Side-chain swaps in a minibinder against ATP phosphoribosyltransferase

The target sequence came from a Saccharomycetales ATP phosphoribosyltransferase: MFESVSDLLDLEFGKCKLQVQVPEHGEIDSPEQLVGKKIVSSFTRLSQDFFKELELKAGVLQGATKIKYVGGSVEASCALGVGDAIVDLVESGETMKAAGLKAISTVLETSAHLISSKTPRFPDLVDMFHQRFEGIMAAQRYVLCNYNAPRLIVPQVLQITPGRRSATISALEKQAGDPAEWVAVSAMVEKKRIGNVMDELKRAGASDILVFDISNCRV

The starting binder had 64 residues: MSEIEKLVLAAIGDDPDFTVEYRKGPDYEVARIVYDGEVVELLYTAESDEALQEISDLLVRPRL

In silico complex, binder last:
Amino acid sequence: MFESVSDLLDLEFGKCKLQVQVPEHGEIDSPEQLVGKKIVSSFTRLSQDFFKELELKAGVLQGATKIKYVGGSVEASCALGVGDAIVDLVESGETMKAAGLKAISTVLETSAHLISSKTPRFPDLVDMFHQRFEGIMAAQRYVLCNYNAPRLIVPQVLQITPGRRSATISALEKQAGDPAEWVAVSAMVEKKRIGNVMDELKRAGASDILVFDISNCRV
Amino acid sequence: MSEIEKLVLAAIGDDPDFTVEYRKGPDYEVARIVYDGEVVELLYTAESDEALQEISDLLVRPRL
Repeated sequence: MFESVSDLLDLEFGKCKLQVQVPEHGEIDSPEQLVGKKIVSSFTRLSQDFFKELELKAGVLQGATKIKYVGGSVEASCALGVGDAIVDLVESGETMKAAGLKAISTVLETSAHLISSKTPRFPDLVDMFHQRFEGIMAAQRYVLCNYNAPRLIVPQVLQITPGRRSATISALEKQAGDPAEWVAVSAMVEKKRIGNVMDELKRAGASDILVFDISNCRV
Repeated sequence: MSEIEKLVLAAIGDDPDFTVEYRKGPDYEVARIVYDGEVVELLYTAESDEALQEISDLLVRPRL
């Protein structure tokens, strides 16, 4: 890998796993069973490094496991008798299942990354970009949720929307003839939870529940 | 526009102090953010050993 660089941030897109795959209905269920066998892959260095560690643990000579390079579709290699297993990228697993294979081990998880020099000429800029990209990533994961609630239910709704540090509570002008005190509440909520959060807030007695996308932030 | 390009745009917009150098191959994508002749940040994806090696070389190269 890169000895002179710092890996600052996983950007969380382009995710896939490099996995050891074997015939689904075969007898092999662990990577240790593949030491000394034939492996087919486009990822020969990563496969060699992975199996070198297993060879050391098993007490066998380095290189006992045979890694064969194939530059095209590797999924058919087991069915054609070319290899006992493959090492290939898996995103959803549908291609793997269609080829009659199962994953038994993960060599590497990959995604997009942010890196910089370990000895930068401009360390303040490196810090600045680290903060900017963290903010951009947070803006992709969260929304801002605003709603109105009676003061009486605030302890309950704050458990539903605790925010990152806390929720913001603002006073609302009391309407004539309405004995209830109402407040406005604002909190960051993870995008993956927002549908359920809105339903919980409504059931708790919150009203006027709004969701705003965050274009950028600092966290 | 690629995801890397979107991230760079969100981070620097059209700020004239920065130059961005993009390279895209069949199994990788790289953006280098350059200030005063130095690569201050590099964003990448890589899907092969060869791509990872090429990206390592790109970080130390004065220009793409």

The site centred on a target strand, whose His113 and Ile115 formed backbone hydrogen bonds with the binder's third strand. Beside it, target Leu11, Phe13, Leu114, Phe129 and Phe133 made a hydrophobic surface, while Arg121 and Phe122 met a binder loop and Phe2 and Val5 met the binder's second helix. All structures and binding effects here were computed, not measured. Each step made one swap in the template, meaning the best binder so far.

The first step, Tyr44→Leu in the third strand, was predicted to be damaging. Leucine kept the backbone hydrogen bond to target His113 but lost the ring's packing against His113 and Ile115, suggesting that a broad side chain covered this strand better.

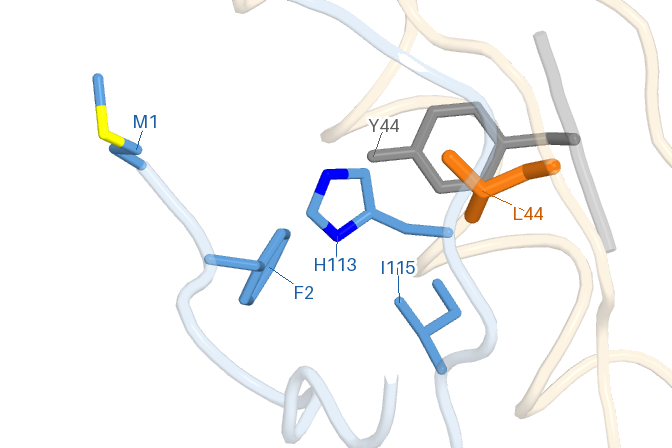
Tyr44→Leu is shown with the old side chain gray, the new one orange, and target residues including His113 and Ile115 blue. Throughout, dashed lines are the polar contacts of just the one model drawn; some don't hold up in repeat predictions, and the text doesn't count them.

Asp49→Gln, in the second helix, left predicted binding about the same and was not kept. Aspartate had rested against target Arg45, whereas glutamine only grazed that residue, Ser42, Phe43 and Leu46.

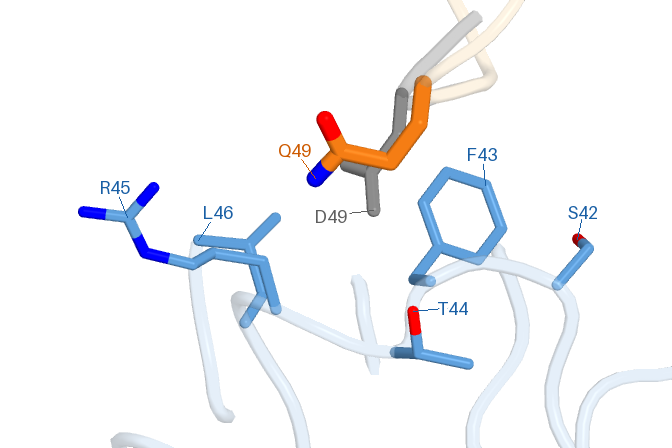
Asp49→Gln is shown beside target residues Ser42 through Leu46.

The loop swap Asp36→Glu was predicted to be tolerated, and the template stayed. Glutamate still touched target Phe122 but gave up the salt bridge and backbone hydrogen bond to Arg121, so those polar links apparently contributed little.

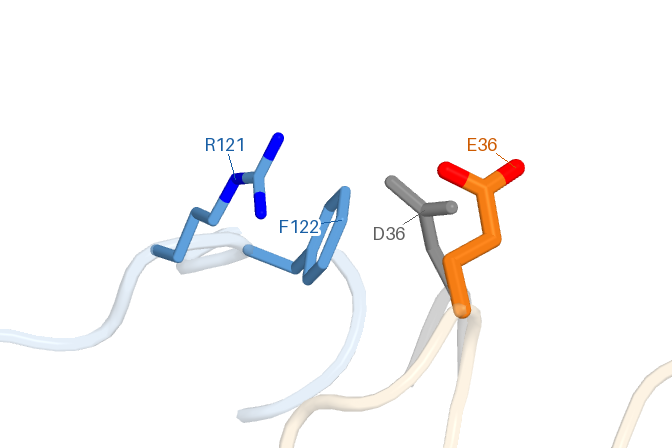
Asp36→Glu appears with target Arg121 and Phe122.

With Leu42→Met, the modelled interaction got stronger, and this variant became the template. Both third-strand residues lay against target Ile115 and bonded to its backbone. Flexible methionine may have let the interface settle differently: binder Val40 gained target Val126 and binder Leu59 gained Ser116, although contacts with target Leu11 and Ile136 were lost.

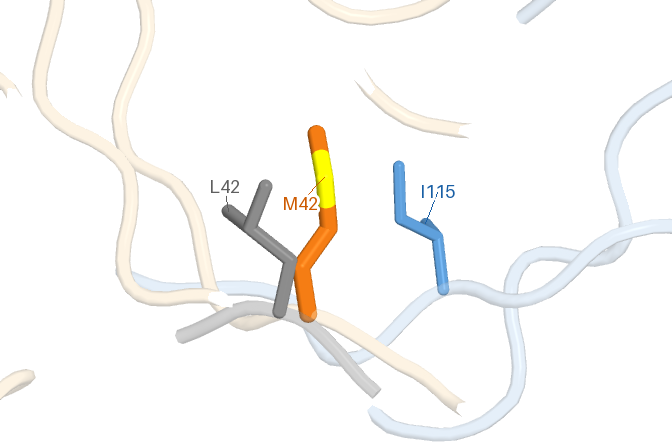
Leu42→Met is drawn next to target Ile115.

Glu38→Asp had a neutral predicted effect and was set aside. The shorter third-strand acid kept the salt bridge to target Arg121 but left Phe122. Binder Asp36 picked up contacts with both, perhaps compensating.

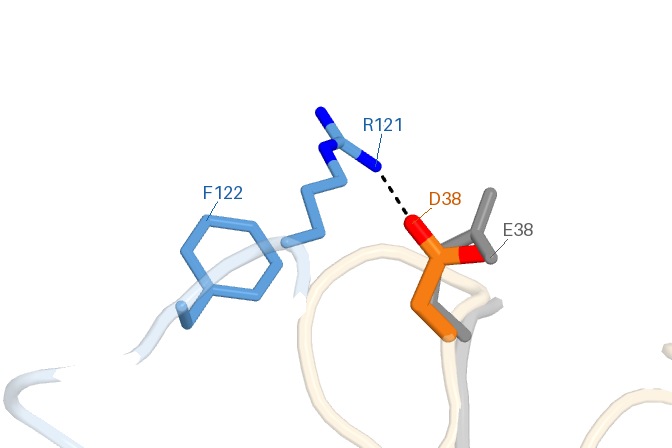
Glu38→Asp is shown with target Arg121 and Phe122.

Met42→Trp reduced predicted binding, so methionine remained. Tryptophan preserved the packing and backbone bond at target Ile115 and reached Ser116, which binder Leu59 no longer touched. The rigid indole may have fitted less comfortably, though the contacts gave no clear cause.

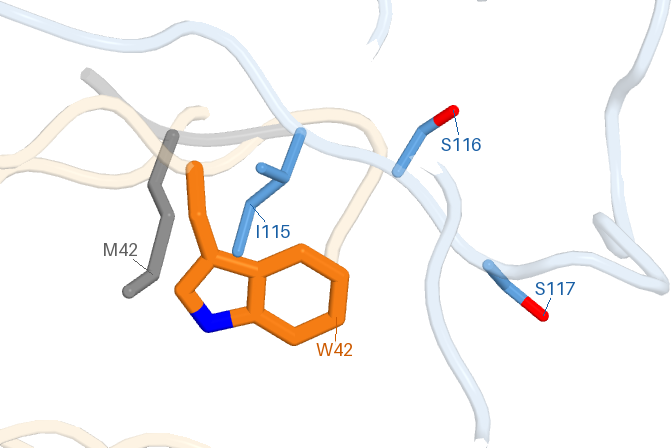
Met42→Trp appears alongside target Ile115, Ser116 and Ser117.

In the first helix, Leu7→Val was predicted to be tolerated, without replacing the template. Valine held on to target Phe13 and exchanged Met137 for Phe133. Either aliphatic side chain seemed adequate for this nonpolar patch.

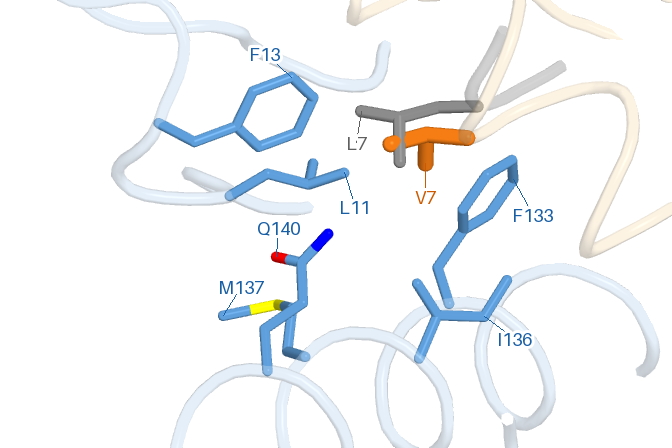
Leu7→Val is drawn among target residues including Phe13, Phe133 and Met137.

Ile33→Trp, in the second strand, was predicted to be severely damaging. Isoleucine had sat against target Phe129 and Phe133. Tryptophan touched both and added Leu114, but binder Ala11 lost its contact with Phe129. The large ring probably crowded a closely fitted region, a reminder that reaching more residues need not mean fitting better.

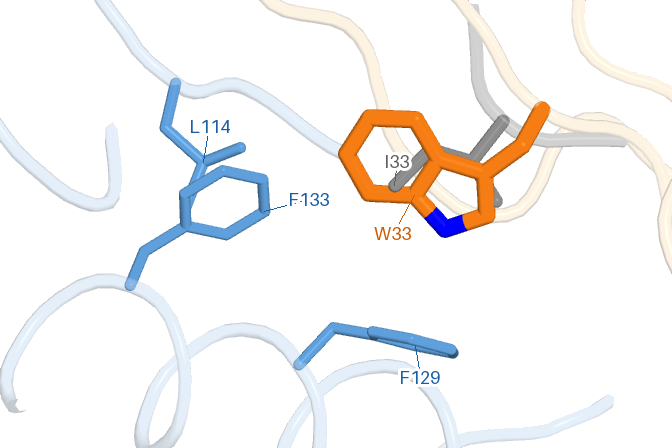
Ile33→Trp is shown with target Leu114, Phe129 and Phe133.

Predicted binding was essentially unchanged by Leu52→Tyr in the second helix, and leucine stayed. Tyrosine leaned on target Phe2, which leucine had only brushed, but binder Glu50 lost a salt bridge to target Arg45. The two changes may have cancelled.

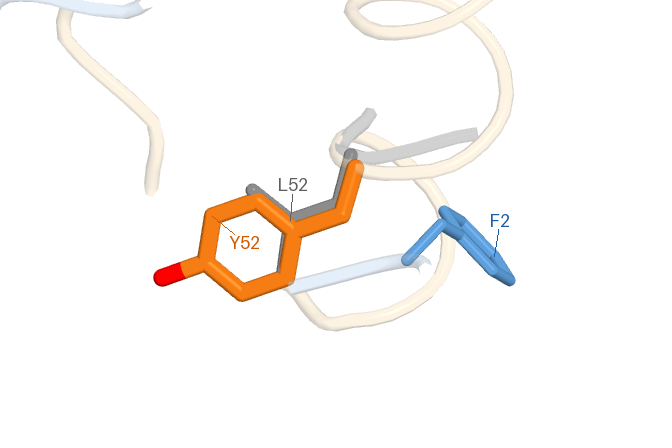
Leu52→Tyr appears near target Phe2, with the old binder overlaid on the new pose.

The predicted effect of Glu41→Val was positive, and it joined Met42 in the template. Valine retained this third-strand position's contacts with target Leu114 and Val126 and added Phe129. A carboxylate is costly to bury among such residues, whereas valine is nonpolar and favors strands, which plausibly explained the gain. The binder's first helix also gained contacts with target Leu11, Ile136 and Asn216.

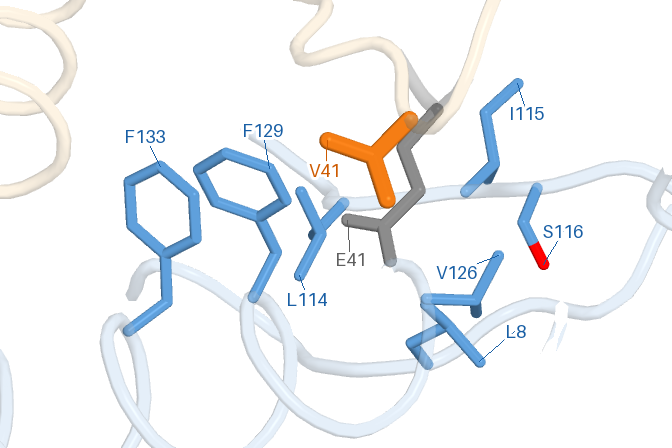
Glu41→Val is drawn amid target residues including Leu114, Val126 and Phe129.

Ile55→Met left the modelled interaction about as strong and was not adopted. From the second helix, methionine reached target Phe2 and Ile115, where isoleucine had only skimmed Ile115. In a possible trade-off, binder Ser56 and Leu59 lost target Phe2 and Val5, respectively.

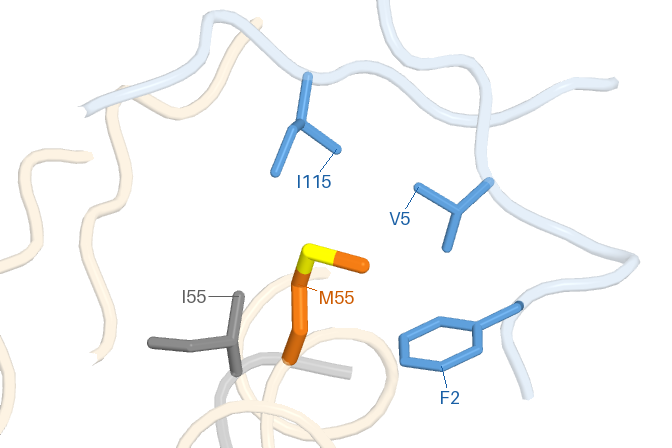
Ile55→Met is shown with target Phe2, Val5 and Ile115.

Glu47→Leu improved predicted binding and was carried forward. In the loop after the third strand, glutamate had made only glancing contact with target Phe43 and Leu89, while leucine found a hydrophobic partner in Met1. Binder Asp27 also gained a hydrogen bond to target Ser42 and contact with Phe43, despite nearing the like-charged Asp88. Some of the benefit may therefore have come from shifts elsewhere.

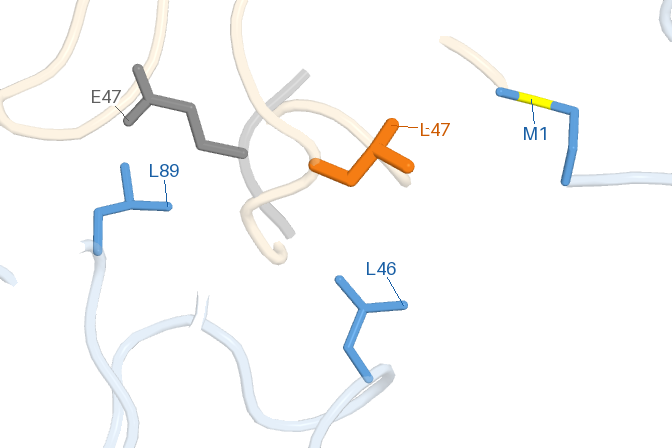
Glu47→Leu appears with target Met1, Leu46 and Leu89.

Glu50→Asp, in the second helix, was predicted to be tolerated but was not retained. The shorter acid lost the hydrogen bond to target Tyr69 and scarcely reached its ring, so that bond seemed dispensable.

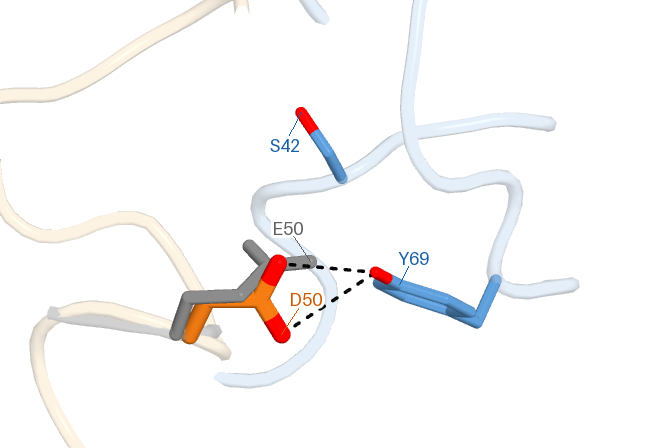
Glu50→Asp is drawn near target Ser42 and Tyr69.

The modelled interaction got weaker with Glu3→Met in the first helix. Methionine left target Phe13 for Gly14 and Ala112, while binder Leu47 lost target Met1 and binder Ile55 and Leu59 lost Phe2. Such distant losses suggested that the binder had shifted as a whole.

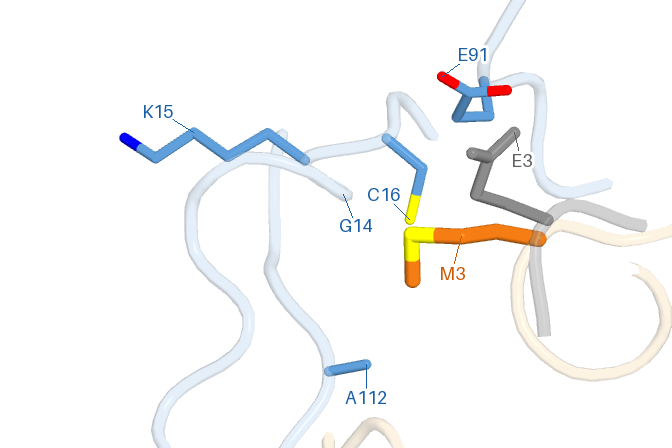
Glu3→Met is shown near target Gly14 and Ala112, with the old binder superimposed on the new pose.

For Tyr44→Lys, the predicted effect was negative. Lysine maintained the backbone bond to target His113 and contact with Ile115, but no longer covered His113 or Met1. As with leucine, backbone pairing apparently could not make up for the missing ring.

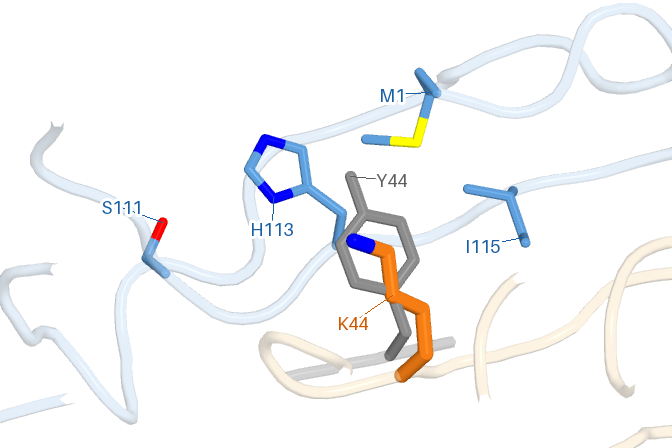
Tyr44→Lys appears with target Met1, Ser111, His113 and Ile115.

Leu59→His made little difference to predicted binding, and the template stood. Leucine, in the second helix, had contacted target Phe2, Ser4 and Val5, whereas histidine merely grazed Ser4. Binder Leu58 took over at Val5, possibly cushioning the loss.

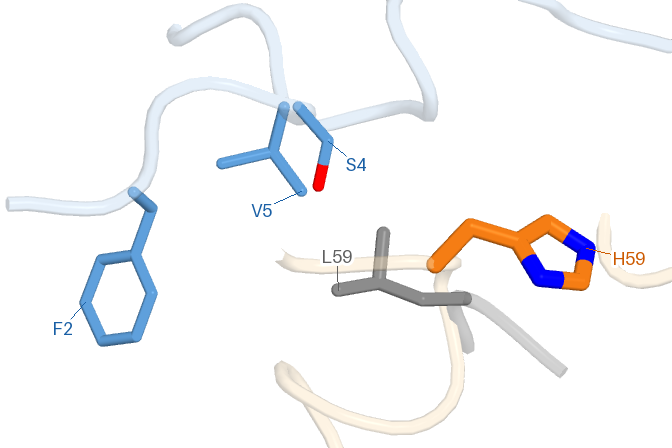
Leu59→His is drawn beside target Phe2, Ser4 and Val5.

Glu38→Val was predicted to be tolerated, with no gain to carry forward. Both side chains lay against target Arg121 and Phe122, implying that this position did not require a negative charge.

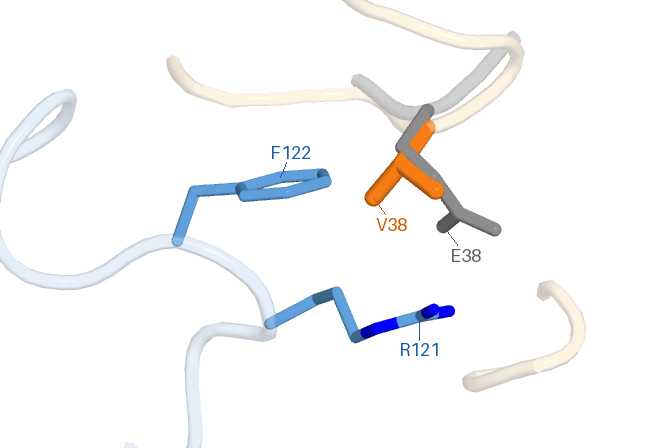
Glu38→Val is shown next to target Arg121 and Phe122.

Predicted binding was reduced by Glu50→Phe. Glutamate had touched and hydrogen-bonded to target Tyr69, but phenylalanine found no lasting partner, and binder Leu47 lost target Met1. Since aspartate had shed the same hydrogen bond harmlessly, the likelier problem was a bulky hydrophobic ring in a place suited to an acid.

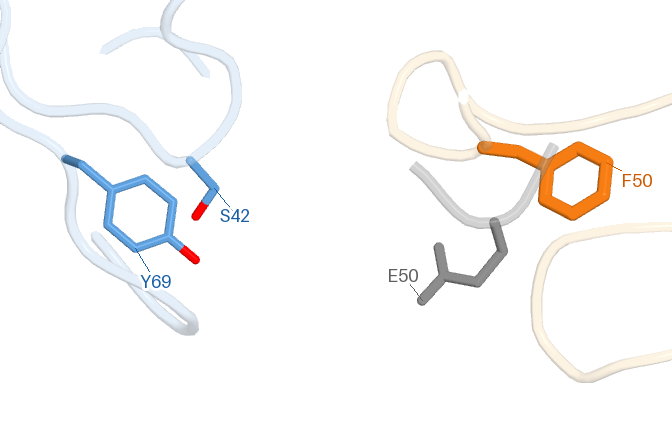
Glu50→Phe appears with target Ser42 and Tyr69.

The best design carried Glu41→Val/Leu42→Met/Glu47→Leu, and its predicted binding was greatly improved over the start, with a confidently modelled interface. Its sequence was: MSEIEKLVLAAIGDDPDFTVEYRKGPDYEVARIVYDGEVVVMLYTALSDEALQEISDLLVRPRL

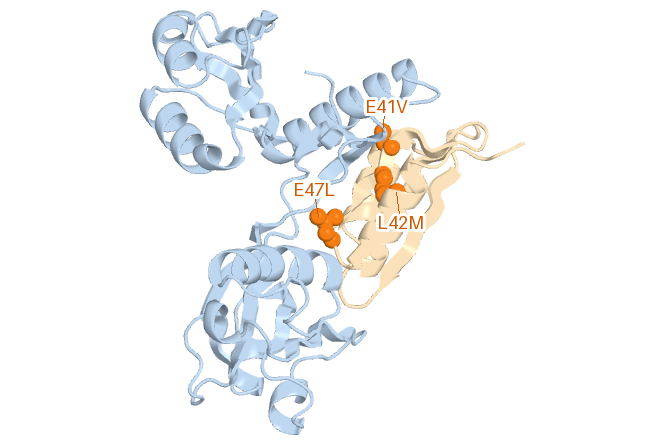
The whole final complex is shown with the target pale blue, the binder pale orange, and side chains that differ from the start as orange spheres.

Overall, the predictions favored a binder strand paired with target His113 and Ile115 and surrounded by well-fitted nonpolar side chains. On the binder, that meant valine at 41 facing target Leu114, Val126 and Phe129, flexible methionine at 42, the tyrosine ring at 44, and leucine at 47 near target Met1. Binder Ile33 suited target Phe129 and Phe133 far better than a bulky ring did.

Binder positions 7, 36, 38, 49, 52, 55 and 59 accepted the alternatives tried, and salt bridges to target Arg121 appeared optional. The predictions favored avoiding tryptophan at binder positions 33 and 42, an acid at 41 or 47, leucine or lysine at 44, and the hydrophobic replacements tried for binder Glu3 and Glu50.